The binder covers a surface of plastocyanin, the chloroplast electron carrier of the moss Physcomitrium patens, that is built mostly from loops. Aromatic rings, prolines and a leucine form a largely nonpolar patch, bordered by acidic side chains and a short stretch of helix.

Target sequence: AATVKMGGDDGALGFYPKDISVAAGESVTFVNNKGFPHNVVFDEDAVPAGVKTEDINHEDYLNGPNESFSITFKTPGTYEFYCEPHQGAGMKGVVTVS

Starting minibinder, 93 residues: QKRRPYDENATYEDDVAFVEKDVAVAEKYVLENDVSDEDKEGFALVKKQRPHFGKDPKFARLMYKVVTRVDKNDPLLILKLFISMTIAFLQAQ

This is the structural model for those sequences.
């Protein structure tokens, strides 16, 4: 299992860490840090074949500090994700599932 | 969160008009509530950059999409999103 902060300790618009590795069947927990609202959306063109992004997206915003959600990854491969409102800042990451 | 209807066929002008209404919602909230100094400064930045939002159709569409996920009765969330999206917009320049 792995934990990813959404937002830096200084309020930076990013995922920390942005590159995550888990085994198939493990979860990643995304925790809102501070400053600003965030979500997690997966790129439909950058997930393993057969994966439906609507099953793993979290489009609703987390706005409170320490609010969290978890995603379990079953299919091995790479999953690119981003924070929808903060794409311009490059707020994105990759989960590698092996 | 109580989402507002999203119109995938909205024009650029519709996107701008929708966003402008939510800017007014955020402004009213700032004027009527005791917001932090950071949020006041952030909103001043939003207003300064607002004329440039309307000149970028992709950014206008993104703002429209983002605010439709927000309950219109949650002006603090609207405010926080506008501030952070403005920061992100400026970082992309």
């Amino acid at each position: 299992a792995a934990t990813v902060k959404m937002g830096g300790d200084d309020g930076a618009l990013g995922f920390y860490p942005k590159d995550i590795s888990v085994a198939a069947g493990e979860s990643v927990t995304f925790v809102n840090n501070k400053g600003f609202p965030h979500n997690v959306v997966f790129d439909e063109d950058a997930v393993p074949a057969g994966v439906k992004t609507e099953d793993i997206n979290h489009e609703d915003y987390l706005n409170g500090p320490n609010e969290s959600f978890s995603i379990t990854f079953k299919t091995p491969g790479t999953y690119e994700f981003y924070c929808e409102p903060h794409q311009g800042a490059g707020m994105k990451g990759v989960v590698t599932v092996s | 969160q109580k989402r507002r209807p999203y119109d995938e066929n909205a024009t650029y002008e519709d996107d701008v008009a929708f966003v402008e209404k939510d800017v007014a919602v955020a402004e009213k909230y700032v004027l009527e509530n005791d917001v932090s100094d950071e949020d006041k400064e952030g909103f001043a930045l939003v207003k300064k950059q607002r004329p440039h939002f309307g000149k970028d159709p992709k950014f206008a569409r993104l703002m429209y999409k983002v605010v439709t996920r927000v309950d219109k009765n949650d002006p603090l969330l609207i405010l926080k999103l506008f501030i952070s999206m403005t920061i992100a917009f400026l970082q992309a320049q």

Helix 4 of the binder lies across target L13, F36, P37, P85 and H86 and reaches target G88 and A89. Helix 3 and the binder's N-terminal loop meet target Y61 and the acidic target residues E59, D60 and E84. All structures and effects on binding are computed, not measured. Each step alters the working design, the best variant so far, and is compared with it.

## Step 1: Q91→A

Binder Q91, near the end of helix 4, only grazes target G88 and A89. Its replacement by alanine is strongly disfavored by the calculation. A91 makes no persistent contact, and although binder L62 and K80 gain contacts, the N-terminal loop loses several with target E59, D60 and Y61. The slight contact made by the glutamine does not explain so large an effect.

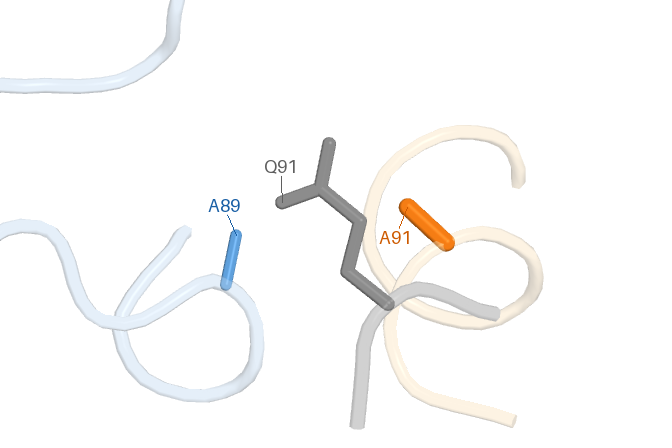
Q91→A beside target A89, with the old side chain in gray, the new one in orange and the target in blue. The close-ups each come from a single predicted structure, whose polar contacts are dashed; the text goes by what most predictions agree on, which may be fewer bonds.

## Step 2: R3→K/R69→K

Binder R3, in the N-terminal loop, forms salt bridges with target E59 and D60, while R69 in helix 3 pairs with target E59 and E84 and rests against target Y61. Changing both to lysine is predicted to be neutral and is not adopted. K3 keeps the bridge to D60, and K69 keeps both bridges but leaves Y61. Conserved charge probably makes the exchange tolerable.

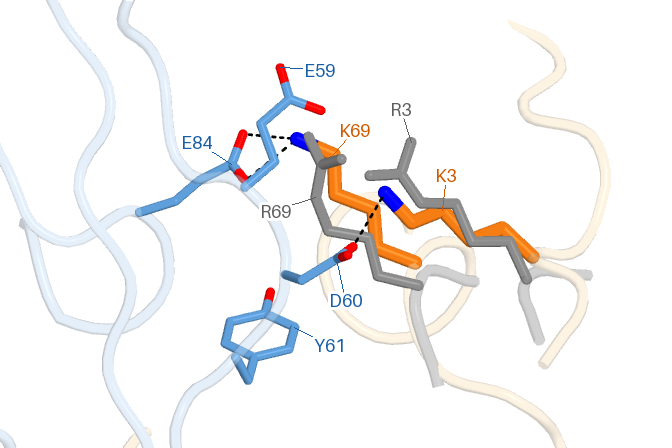
R3→K/R69→K with target E59, D60, Y61 and E84.

## Step 3: K65→N/M85→Y

Binder K65 in helix 3 forms a salt bridge with target E84, and binder M85 in helix 4 lies against target P85. The double variant ranks far worse. No reliable binding pose emerges for it. Loss of the charge, crowding by the rigid tyrosine ring, or both could be responsible.

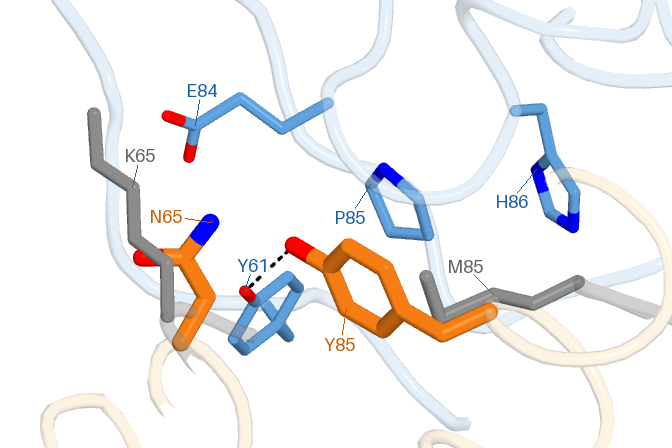
K65→N/M85→Y with target Y61, E84, P85 and H86.

## Step 4: R3→K

Here the binder arginine that bridges target E59 and D60 is replaced on its own. Predicted affinity is essentially unchanged, so the starting sequence remains the working design. K3 now pairs with E59 alone, which suggests that one salt bridge from this loop serves about as well as the arginine's wider reach.

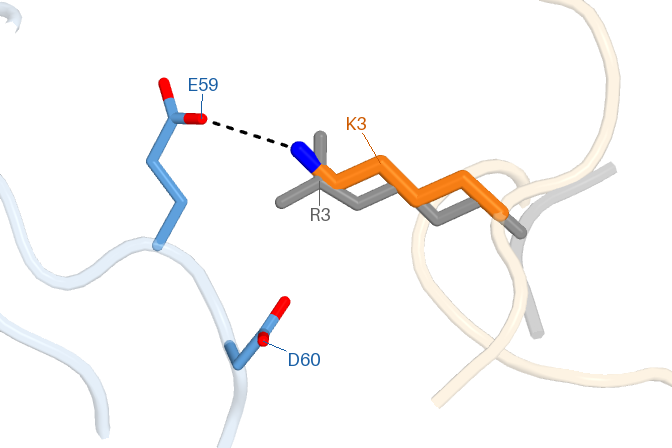
R3→K with target E59 and D60.

## Step 5: R3→K/V70→A

The same substitution opposite target E59 and D60 is combined with a shortening of binder V70, a loop residue after helix 3 that leans on target Y61. The pair is favored by the calculation, and both substitutions enter the working design. K3 bridges to D60, and A70 scarcely reaches Y61. Because R3→K alone is neutral, the gain probably comes from the alanine, which may leave the tyrosine more room to settle against its other neighbors.

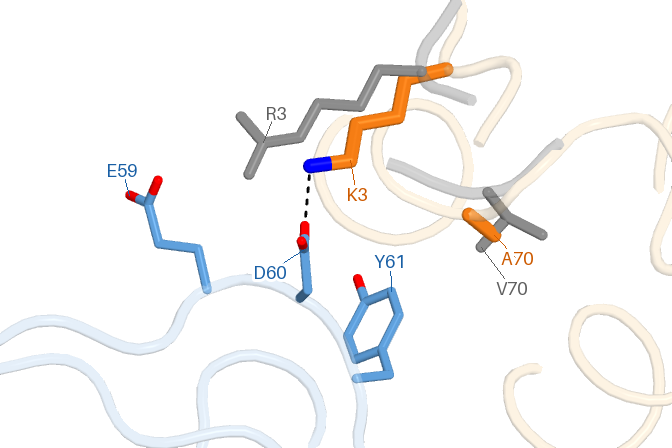
R3→K/V70→A with target E59, D60 and Y61.

## Step 6: R69→K

Binder R69, which pairs with target E59 and E84 and touches target Y61, becomes lysine in this new background. The change is expected to enhance affinity and is carried forward. K69 holds both salt bridges and, unlike in step 2, stays against Y61. The two variants differ only at binder position 70, so the benefit of lysine appears to depend on having the smaller neighbor.

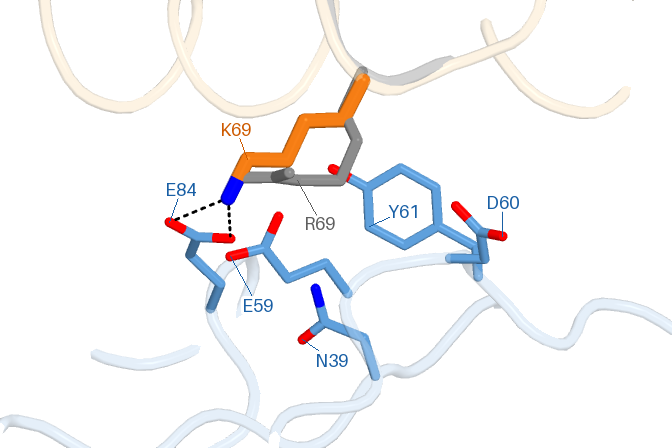
R69→K with target N39, E59, D60, Y61 and E84.

## Step 7: L77→N

Binder L77, early in helix 4, sits against target P37, Y61 and N63. With asparagine the design ranks about the same, and leucine is retained. N77 gives up P37 and Y61 but forms a hydrogen bond to N63. The polar interaction plausibly offsets the lost nonpolar contact.

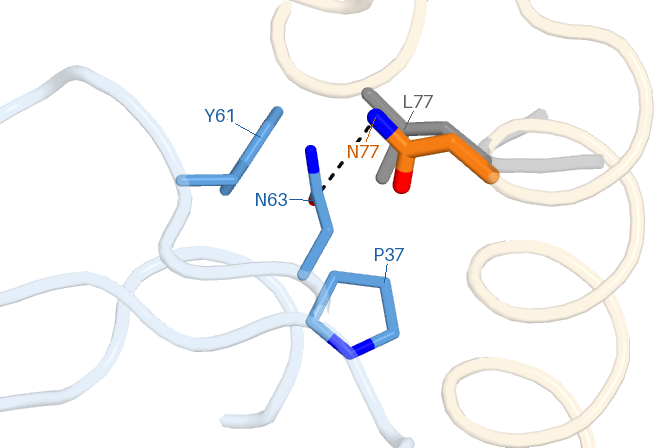
L77→N with target P37, Y61 and N63.

## Step 8: K65→R/V66→T

In helix 3, binder K65 pairs with target E84, while V66 touches target P85 and makes a backbone hydrogen bond to target Y61. The variant is expected to be a weaker binder. R65 preserves the salt bridge, and T66 keeps the hydrogen bond while lying against both Y61 and P85. Threonine resembles valine in shape, but burying its hydroxyl between these rings may be costly. An effect of the arginine cannot be excluded.

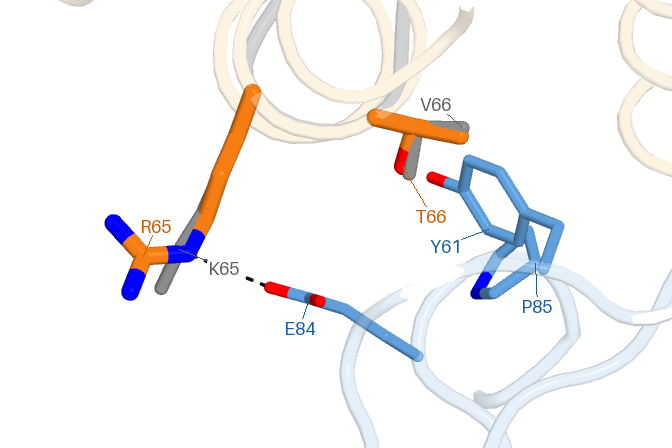
K65→R/V66→T with target Y61, E84 and P85.

## Step 9: H52→K/V66→T

Binder V66, next to target Y61 and P85, is now replaced together with H52, a helix 2 residue with no stable target contact. This combination is predicted to be deleterious. K52 stays off the target, and T66 retains the backbone hydrogen bond but loses P85. Threonine is common to this step and the previous one, making it the likelier cause, although it is not tested alone.

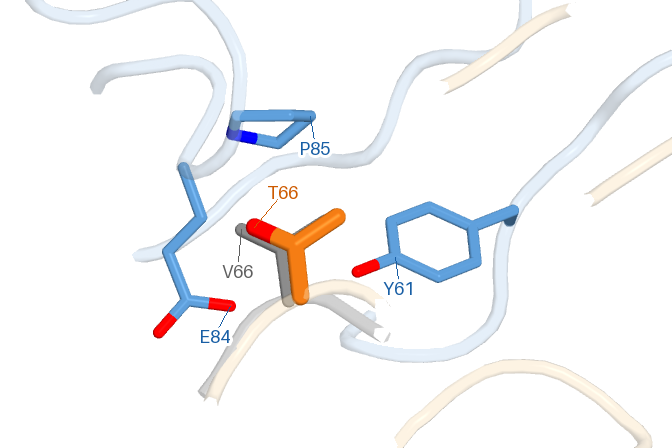
V66→T with target Y61, E84 and P85.

## Step 10: K69→L

Binder K69 links target E59 and E84 and lies alongside target Y61. Leucine is expected to reduce affinity sharply. It still touches Y61, but both salt bridges vanish, as does the one between binder K3 and target D60. Since arginine and lysine are both accommodated here, positive charge seems to be the main requirement.

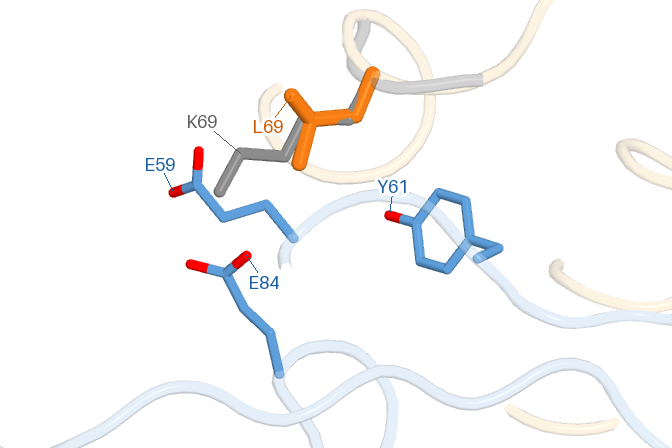
K69→L with target E59, Y61 and E84.

## Step 11: K65→V/S84→I

Binder K65 pairs with target E84, and binder S84, in the middle of helix 4, fits against target F36 and forms a hydrogen bond to target H86. The calculation heavily disfavors the two substitutions. The binder adopts a different pose, in which neither new residue keeps contact with the target. Isoleucine may be too bulky for the serine's place, and valine cannot form a salt bridge, but their contributions cannot be separated.

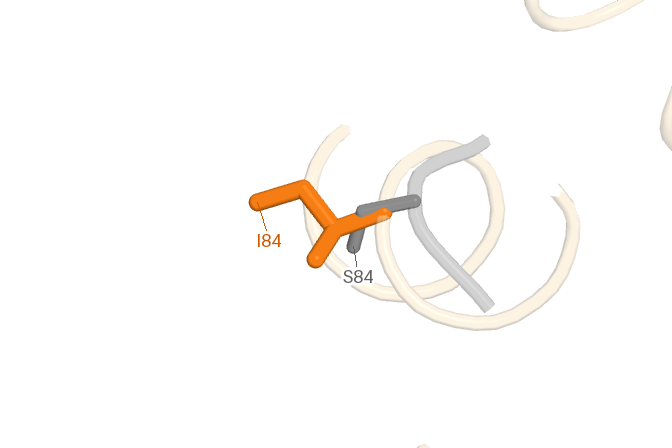
S84→I, with the old binder superimposed on the new pose and no target residue near enough to draw.

## Step 12: A92→Q

Binder A92, at the end of helix 4, touches target G88. Glutamine makes no appreciable difference to the ranking and is not kept. Q92 meets the same glycine, and its extra length probably extends into solvent.

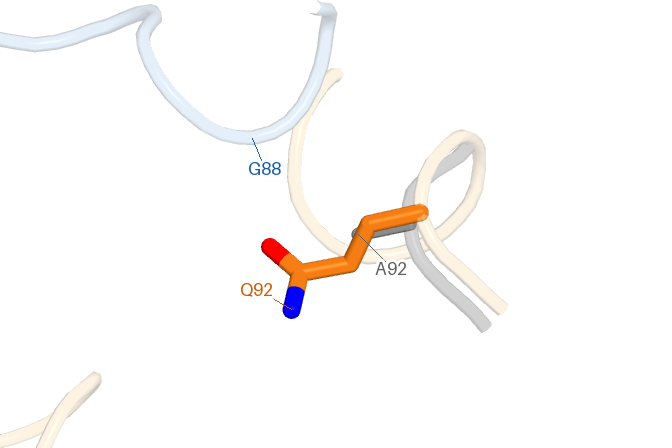
A92→Q with target G88.

## Step 13: D22→E/Q91→A

Binder D22 in helix 1 has no regular partner on the target, and binder Q91 just brushes target A89. Substituting both is disfavored by the calculation. E22 remains out of contact, while A91 actually settles against A89, so the contacts do not account for the decline. Step 1 points to the loss of glutamine as the more likely cause.

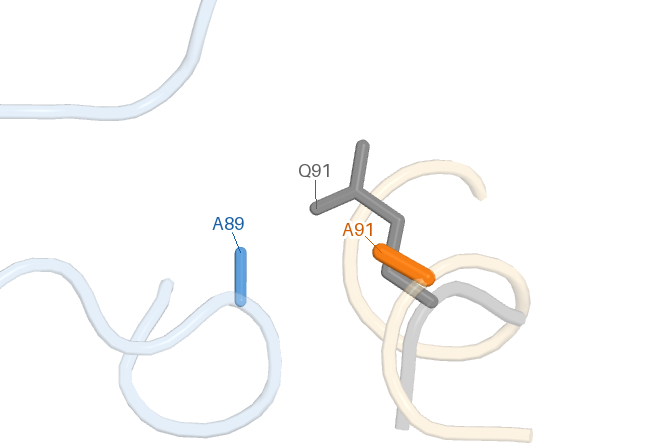
Q91→A with target A89.

## Step 14: G54→L

Binder G54 lies in helix 2 and makes no lasting contact with the target. Leucine is predicted to be beneficial and joins the working design. L54 does not engage the target either, so the effect is presumably indirect. Leucine has a much higher helix propensity than glycine and may steady the binder's fold.

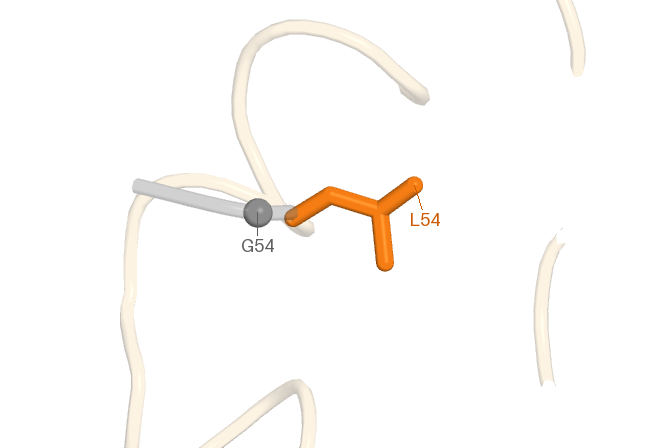
G54→L, with no target residue close enough to be shown.

## Step 15: Q1→N

Binder Q1, at the tip of the N-terminal loop, makes only glancing contact with target D60. The shorter amide is predicted to be neutral, and glutamine stays. N1 is just as loosely associated with D60, consistent with a terminus that contributes little.

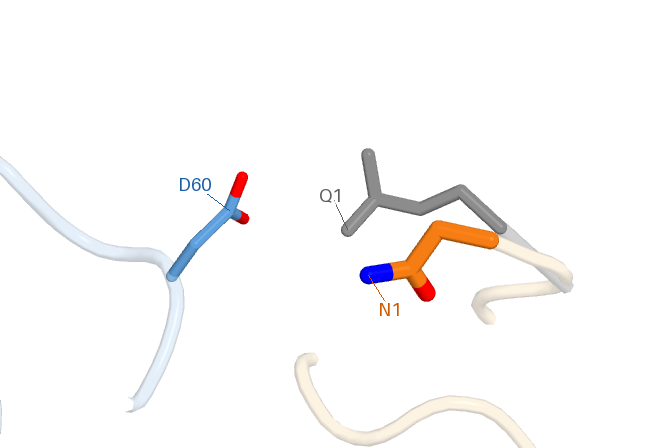
Q1→N with target D60.

## The resulting design

The best design of the series is that of step 14, which carries R3→K/G54→L/R69→K/V70→A. It ranks far better than the starting design, and its interface is predicted with confidence.

Final sequence: QKKRPYDENATYEDDVAFVEKDVAVAEKYVLENDVSDEDKEGFALVKKQRPHFLKDPKFARLMYKVVTKADKNDPLLILKLFISMTIAFLQAQ

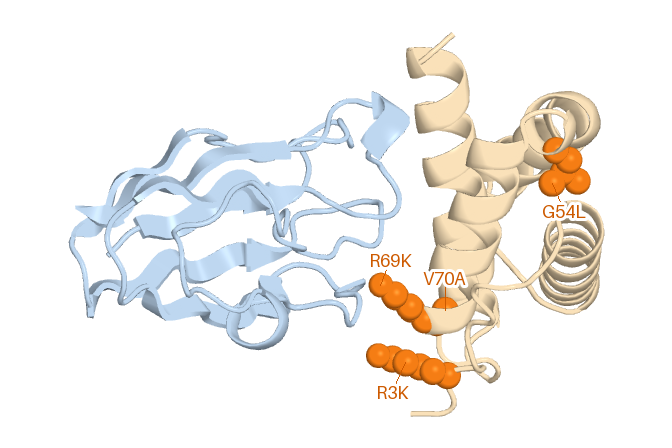
The final complex, with the target in pale blue, the binder in pale orange and the side chains that differ from the start as orange spheres.

## What the target asks of a binder

The predictions favor a mostly nonpolar helix laid over the target's loops. Binder L77 and L81 cover target P37 and Y61, I83 and I87 meet target F36, and M85 rests on target P85. The small binder residues S84 and A88 lie against target H86, with the serine supplying a hydrogen bond. Toward the ends of this helix, positions 77 and 92 tolerate polar amides.

The acidic border is best matched by positive charge: binder K69 between target E59 and E84, K65 beside target E84, and lysine or arginine at position 3. Around target Y61, the preferred arrangement is valine at binder position 66, lysine at 69 and a small alanine at 70. The calculation also prefers leucine to glycine at 54 and glutamine to alanine at 91, for reasons the contacts do not reveal.

The clearest things to avoid are an uncharged leucine at 69 and alanine at 91. Uncharged residues at 65, threonine at 66 and bulkier side chains at 84 or 85 also appear in disfavored designs, though only in combination with another substitution.